A tryptophan in a short stretch of helix near the start of the target chain marks one end of this binding site. From there the site runs across a largely hydrophobic sheet to a helix rich in tyrosine. The target is an acetyltransferase (GNAT) domain-containing protein from Eubacteriales, and the design is a 71-residue minibinder. Nothing was measured: all structures and effects on binding are a model's predictions.

Target sequence: MCLNEEKWLSDKYEVRKLSESDIPDIFALCKENTLYYQYCPPFVTQDSIREDMNVLPPGKQMEDKHYIGFFDHNKLIAIMDLIERFPDEKTAFIGFFMTNVLIQKRGTVTVAQRIL

Starting binder: MKKKPKLFEKRQLIYKDDEGDIIIDIYIGAIEKDGKKVKPPHVFIKYPESNKKKAFKLAFEYLIKNINYIQ

Here is the predicted structure of the unmutated complex.
């Protein structure tokens, strides 16, 4: 199955691959997620986004990589860097996932609290 | 307060197929700070090929609800 038809990933959002022309919008989303960069320095730049769009794990090729945007009324809501069949044939890897602050809950540590 | 970052690994999210088998096993990566190795959160999705679309859709829905990088 080919992930080039990413529209099925969400019933709520329009879904498509992101390209170099989207980098300004990707940057605008990422720069507001300050807690992420406190844990994972350095802070985002447009160049670091370009690098992330092209980086591959060992043994993978660009056709295995899907750098996907989720949109609500043309507003970028989420980014997902999905790599198929890594590290093995029955696994996919999401190397980066980030949402627009407009849809995030304020005042909670959602991931840590839910898991603990 | 000086604490380690709390975005750390857990294996969560279970998708059950029509046969009741657990298909999706999402792992959110551990993060260390203060001069130690720091990795971005990352996720592994284990899935049968026959349910790949459903697995990826459920993974997105889980992540959008559970990943929060603001306070």
């Amino acid at each position: 199955m080919c992930l080039n038809e990413e529209k099925w990933l969400s019933d709520k959002y329009e879904v498509r691959k992101l390209s170099e022309s989207d980098i300004p919008d990707i940057f605008a989303l990422c720069k507001e997620n300050t807690l992420y960069y406190q844990y994972c320095p350095p802070f985002v730049t447009q160049d670091s986004i370009r690098e992330d769009m092209n980086v591959l794990p060992p043994g993978k090729q660009m056709e295995d990589k899907h750098y996907i945007g989720f949109f609500d009324h043309n507003k970028l809501i989420a980014i997902m860097d999905l790599i198929e069949r890594f590290p093995d044939e029955k696994t996919a890897f999401i190397g980066f996932f980030m949402t627009n602050v407009l849809i995030q809950k304020r005042g909670t540590v959602t991931v840590a609290q839910r898991i603990l | 307060m000086k604490k380690k970052p709390k975005l750390f690994e857990k294996r969560q999210l279970i998708y059950k197929d029509d046969e009741g088998d657990i298909i999706i096993d999402i792992y959110i990566g551990a993060i260390e700070k203060d001069g130690k190795k720091v990795k971005p959160p990352h996720v592994f999705i284990k899935y049968p090929e026959s349910n790949k679309k459903k697995a990826f859709k459920l993974a997105f829905e889980y992540l959008i609800k559970n990943i929060n990088y603001i306070q």

That tryptophan is the target's W8. The binder's helix lies against it and continues toward target F97, while the binder's fifth strand pairs with the target strand carrying A92 and I94. Each trial edits the best binder so far, called the incumbent.

What happens when E49W is made in the loop before the binder's helix?

Result: The variant scores below the starting design, which remains the incumbent. E49 forms a salt bridge with target R85, and a neutral tryptophan cannot replace that charge pairing. This may explain the drop, though the variant cannot be placed reliably on the target.

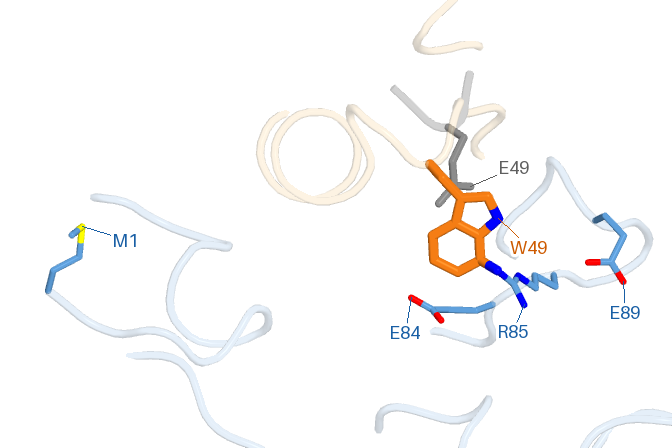
E49W near target E84, R85 and E89, with the old side chain in gray, the new one in orange and target residues in blue. Each close-up shows one of several predicted models, with close polar atoms joined by dashes; only those that persist from model to model count as bonds in the text.

How does the binder fare with P5K/F60Y, in its first loop and its helix?

Result: It comes out behind in the prediction, and neither edit is kept. P5 rests on target Y39, and F60 sits among target S10, Y13, F70 and F97. A hydroxyl may be unwelcome in that aromatic patch, or lysine may fit less well than proline, but the new pose is uncertain and the edits cannot be separated.

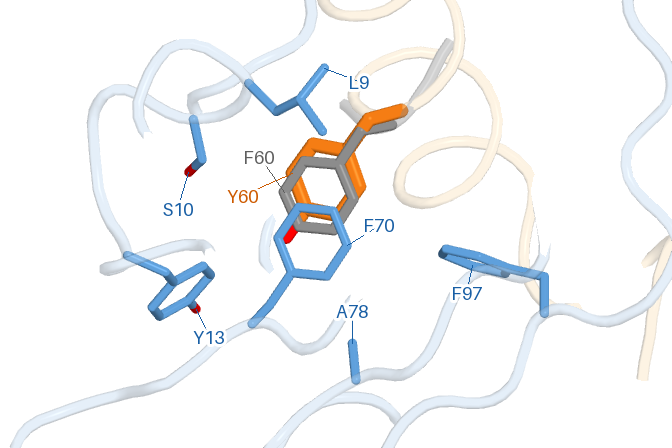
F60Y among target S10, Y13, F70 and F97.

Does L63M, farther along the helix, make a difference?

Result: It scores about level with the incumbent, so leucine stays. L63 touches target F97, and the longer, more flexible methionine reaches target I94 as well. Either hydrophobic side chain seems acceptable, and the added contact brings no clear benefit.

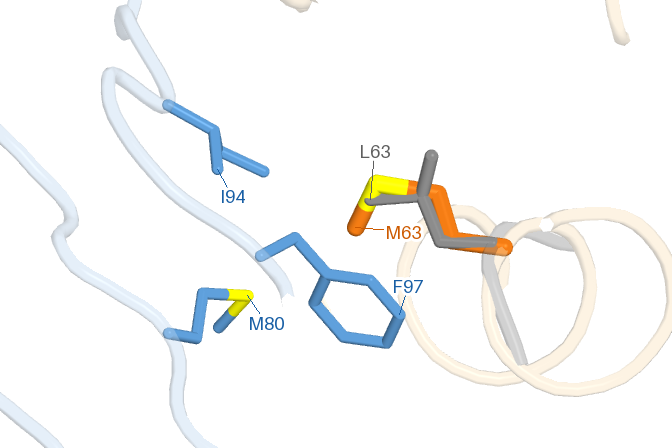
L63M beside target M80, I94 and F97.

What about K10R/I70L, in the first strand and the tail?

Result: Predicted binding is essentially unchanged, and the incumbent stands. Position 10 has no steady target contact with either residue. I70 lies against target V101, Q104, K105 and R106 and makes a backbone hydrogen bond to Q104, whereas L70 only grazes target R114. The binder also shifts: its K46 gains a salt bridge with target D88 and a hydrogen bond to T91, and its N68 meets target V109. These gains may offset the losses.

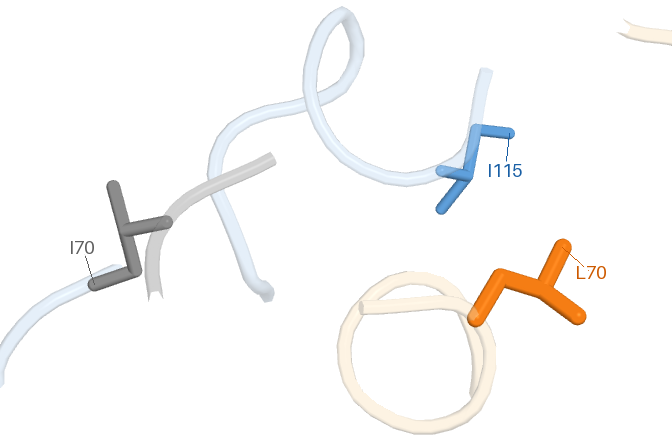
I70L near target I115, with the old binder laid onto the new pose.

What does F56L do in the middle of the helix?

Result: This variant is expected to be a much stronger binder and becomes the incumbent. F56 contacts target L3, W8, L82 and A92. Leucine keeps all but A92, and binder Y47 stops leaning on target K90. Lost contacts alone do not explain the gain; perhaps the smaller side chain fits this hydrophobic pocket with less crowding than a rigid ring.

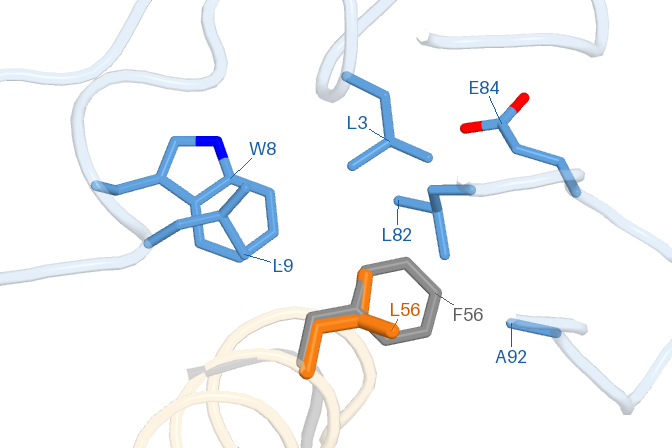
F56L among target L3, W8, L9, L82 and A92.

How does Q12F, in the first strand, affect the design?

Result: It scores far below the incumbent and is dropped. Q12 has no lasting contact with the target, and the variant has no dependable pose, so contacts offer no explanation. An aromatic ring here might disturb the binder's own packing.

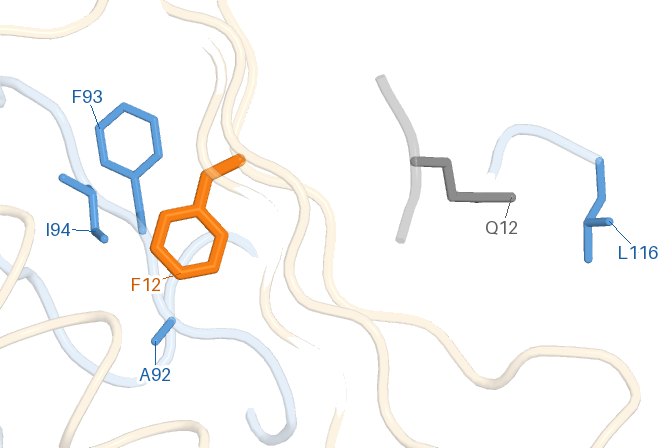
Q12F laid onto the earlier pose, near target A92, F93, I94 and L116.

What follows from the helix edits K53H/L63V?

Result: The pair comes out far behind in the prediction and is discarded. K53 lies along target W8, and L63 meets target F97. Histidine lacks lysine's long aliphatic stem, while valine is shorter than leucine and less suited to a helix. Either could matter, but the model settles on no clear complex.

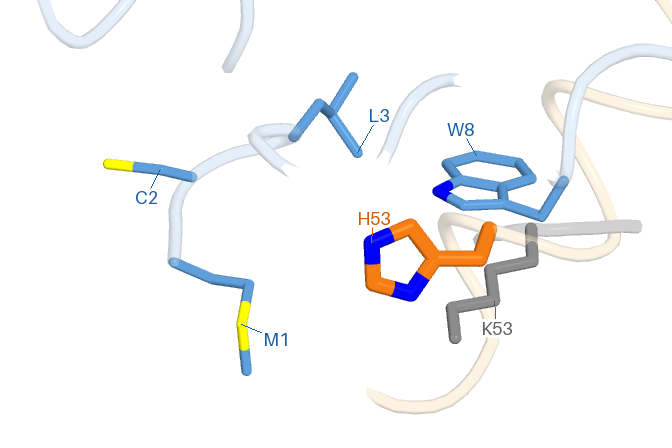
K53H beside target M1, C2, L3 and W8.

What if the tail carries I70W?

Result: A much weaker binder is expected, so the edit is left behind. Tryptophan gives up isoleucine's contacts with target V101 and Q104 through R106 and lands on target L35. Binder Y69 also loses its backbone hydrogen bond to target Q104. The large ring may be too bulky for the tail's former position.

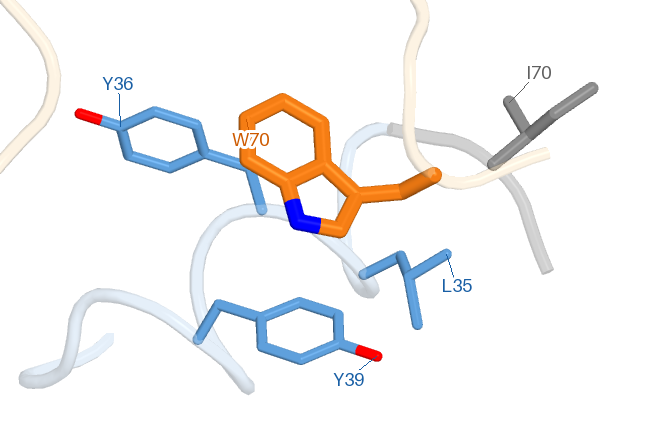
I70W near target L35, Y36 and Y39, with the old binder laid onto the new pose.

Where does Q12Y/I28R, in the first strand and a loop, leave the design?

Result: It scores far below the incumbent, which stays. Q12 makes no steady contact and I28 only brushes target V111, so existing contacts explain little, and the new ones are uncertain. A ring at position 12 is again a suspect, although the charge added at 28 could contribute.

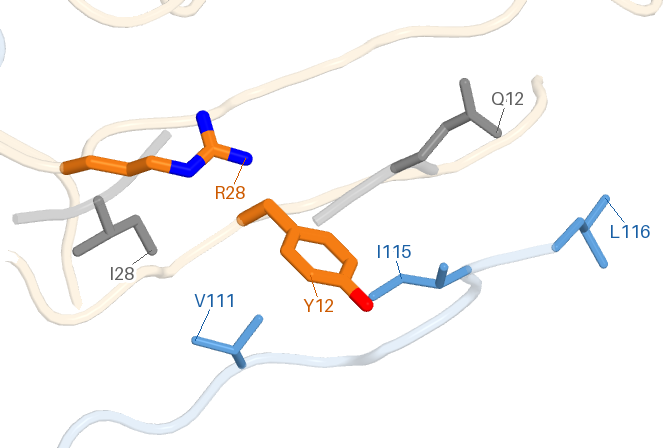
Q12Y/I28R laid onto the earlier pose, near target V111, I115 and L116.

How do the helix and tail edits K52Y/I70F compare?

Result: They fall far behind in the prediction and are not kept. Tyrosine cannot reproduce the salt bridge from K52 to target E84, and phenylalanine puts a ring where I70 meets the target loop around Q104. Both are plausible costs, but there is no trustworthy pose to examine.

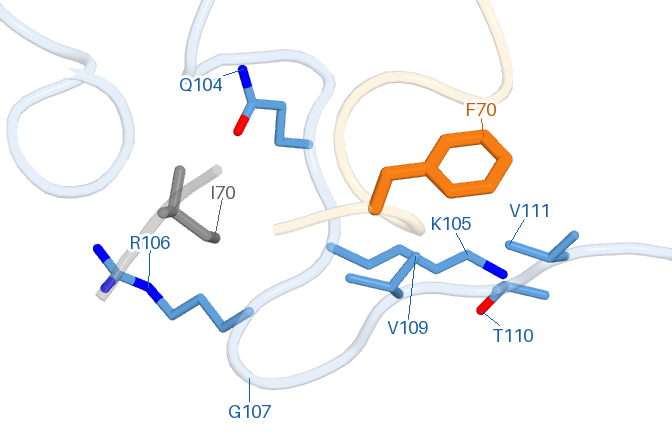
I70F laid onto the earlier pose, beside target Q104, K105, R106 and V111.

What is the effect of R11V, in the first strand?

Result: The variant is expected to bind much more weakly and is set aside. Neither side chain holds a steady target contact, yet the binder moves. Its L56 leaves target L82, and its F60 trades target S10 and Y13 for L9. Binder Y47 and K57 gain packing against target K90 and D11, respectively. The edit appears to act indirectly, by changing how the helix sits.

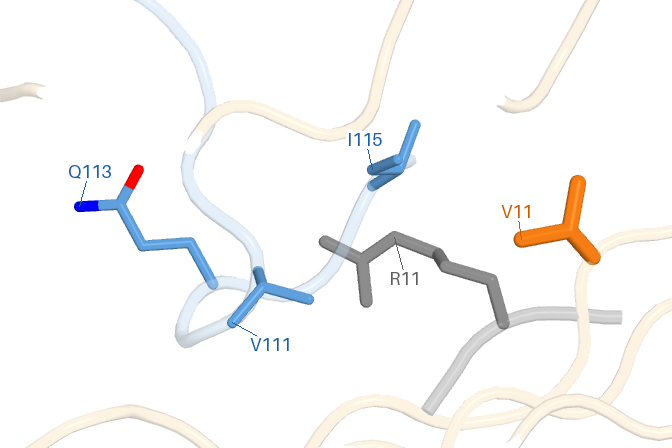
R11V with target V111, Q113 and I115.

And Y69M, in the tail?

Result: It scores far below the incumbent, so tyrosine is retained. Y69 nestles against target N33 and Y36 and makes a backbone hydrogen bond to target Q104, while methionine finds no stable partner. As the pose shifts, binder I64 loses target Y13, and binder I70 loses target V101 and its bond to Q104, though binder Y47 regains target K90. The tyrosine probably helps anchor this end of the binder.

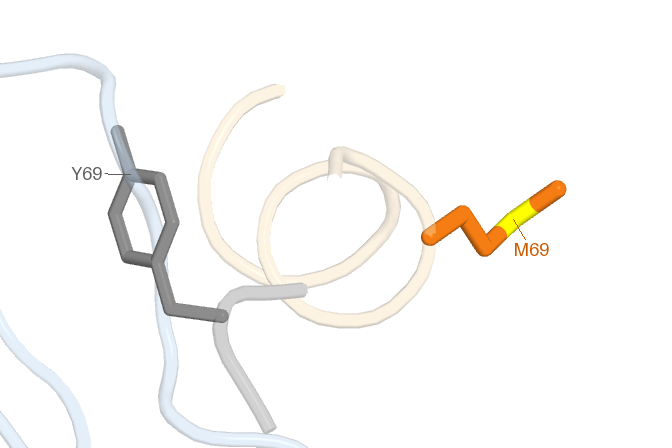
A close-up of the binder edit Y69M.

What comes of I64Y/I70S, at the end of the helix and in the tail?

Result: The pair comes out ahead in the prediction and joins F56L in the new incumbent. I64 touches target Y13 and I103; tyrosine keeps Y13 and exchanges I103 for I77, A78, T99 and Q104. S70 retains only target V101, and binder Y69 swaps its hydrogen bond to target Q104 for a backbone pairing with T34. A ring with a polar tip may suit the mixed surface around position 64, but neither edit can take sole credit.

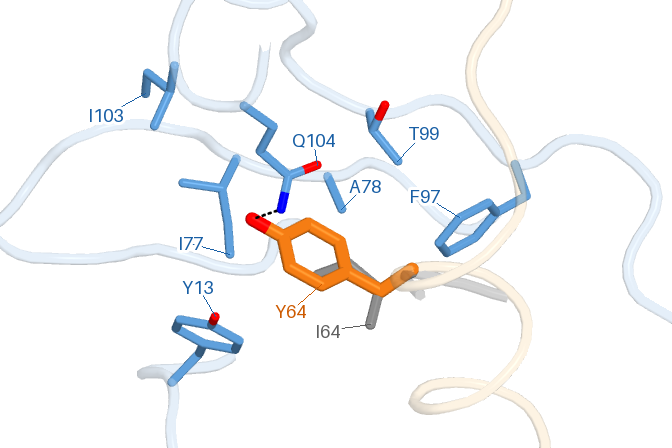
I64Y among target Y13, I77, A78, T99, I103 and Q104.

How does the fifth strand respond to K46P?

Result: The design is expected to be a far weaker binder, and lysine stays. K46 rests against target T91, whereas proline only skims K90 and T91. Binder L56 and K57 also lose target L9. Proline restricts the backbone and lacks an amide hydrogen, so it probably distorts the strand that pairs with the target.

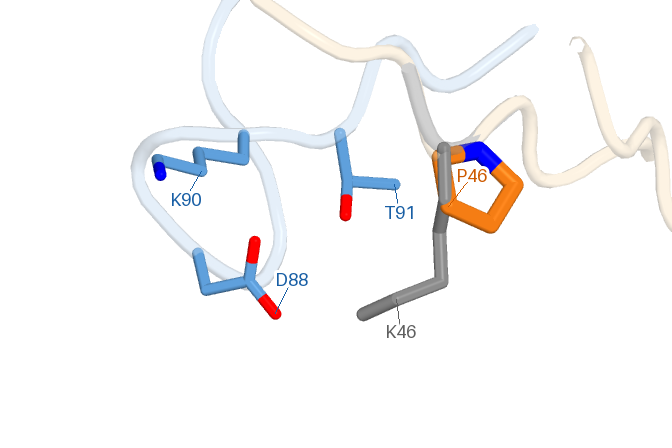
K46P beside target D88, K90 and T91.

What happens with Y47Q/L56E, in the loop after that strand and in the helix?

Result: The variant scores far below the incumbent and is dropped. Y47 covers target T91 and A92 and pairs its backbone with K90, while L56 sits among target L3, W8, L9 and L82. No reliable pose emerges. Burying a negative charge in that pocket is likely costly, though losing the tyrosine ring may also count.

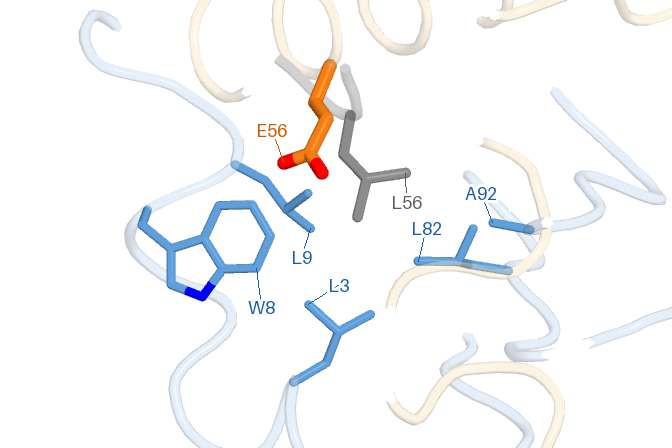
L56E laid onto the earlier pose, among target L3, W8, L9 and L82.

How does I45W/E61R, in the fifth strand and the helix, turn out?

Result: It comes out far behind in the prediction, leaving the incumbent in place. I45 bonds to the backbone of target A92 and fits against A92 and I94, whereas E61 hardly reaches target S10. Tryptophan might crowd the paired strands, but the variant's placement is uncertain and the charge reversal cannot be excluded.

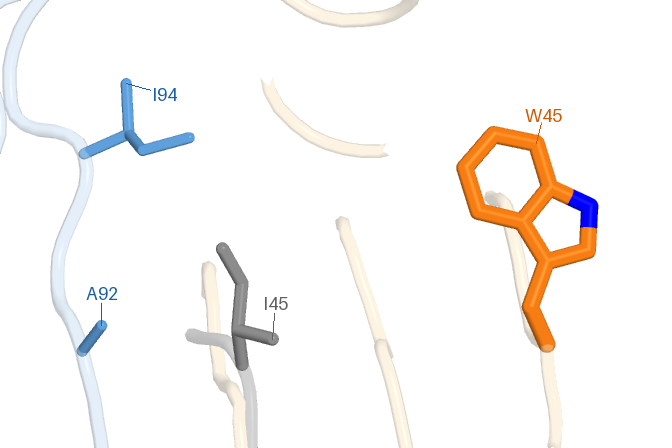
I45W laid onto the earlier pose, next to target A92 and I94.

What do the neighbouring strand edits H42Q/V43L do?

Result: Predicted binding is much weaker, and neither is carried forward. Position 42 still touches target F93, and position 43 keeps its packing and backbone bond with target I94, so local contacts do not explain the drop. Farther away, binder Y69 loses its backbone bonds to target T34 and L35. That loss may outweigh new contacts from binder I28, K57 and N68 to target I115, D11 and T110, respectively.

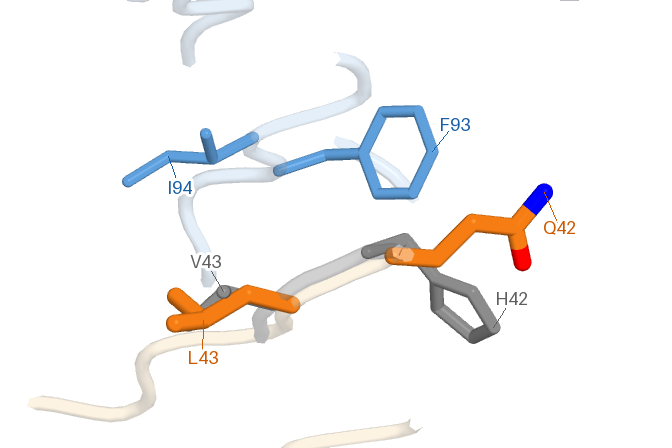
H42Q/V43L beside target F93 and I94.

What does reversing a helix charge with K57E do?

Result: The variant scores far below the incumbent and is not kept. Both side chains touch target L9, but only lysine forms a salt bridge with target D11, which glutamate would be expected to repel. The pose shifts, separating binder L7, F60 and Y64 from target Y39, S10 and Y13, respectively. New packing of binder K37 on target Y39 and binder F60 on target A78 apparently does not compensate.

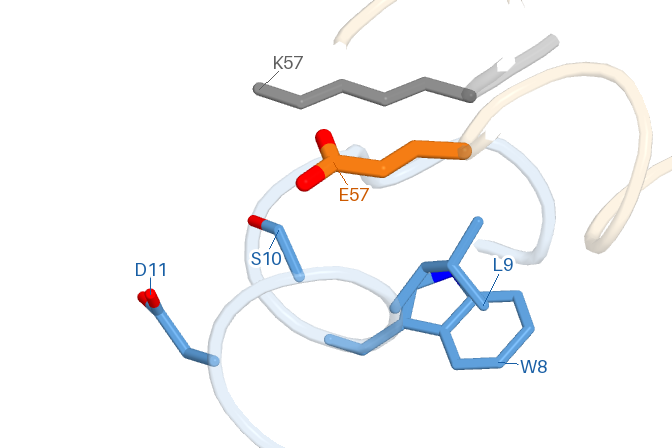
K57E beside target W8, L9, S10 and D11.

The best design overall carries F56L/I64Y/I70S. It is expected to be a much stronger binder than the start, and its interface is modelled with confidence.

Final binder: MKKKPKLFEKRQLIYKDDEGDIIIDIYIGAIEKDGKKVKPPHVFIKYPESNKKKALKLAFEYLYKNINYSQ

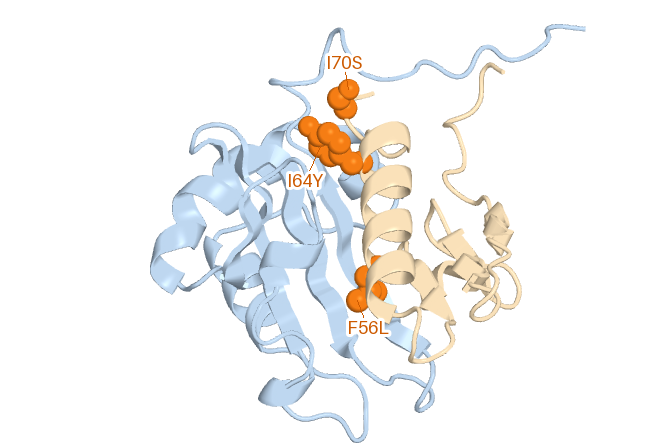
The whole final complex, with the target in pale blue, the binder in pale orange and the side chains changed from the start as orange spheres.

What does this target want from a binder?

The predictions favor a helix with a hydrophobic face: leucine over phenylalanine at 56 beside target W8, F60 in the aromatic patch, and leucine or methionine at 63 against target F97. Lysines border that face, with binder K52 and K57 pairing with target E84 and D11, and binder K53 lying on W8. Alongside it, binder V43, I45 and Y47 bond to the target's backbone while H42 and F44 cover target F93. At the far end, the predictions favor binder Y69 against target N33 and Y36, and tyrosine at 64 together with serine at 70.

They disfavor proline at 46, glutamate at 57, methionine at 69 and tryptophan at 49 or 70. Charge at 56 and bulk at 45 also look risky, though both appear only alongside other edits. Even positions without steady target contacts need care, since valine at 11 and phenylalanine at 12 each sharply weaken predicted binding.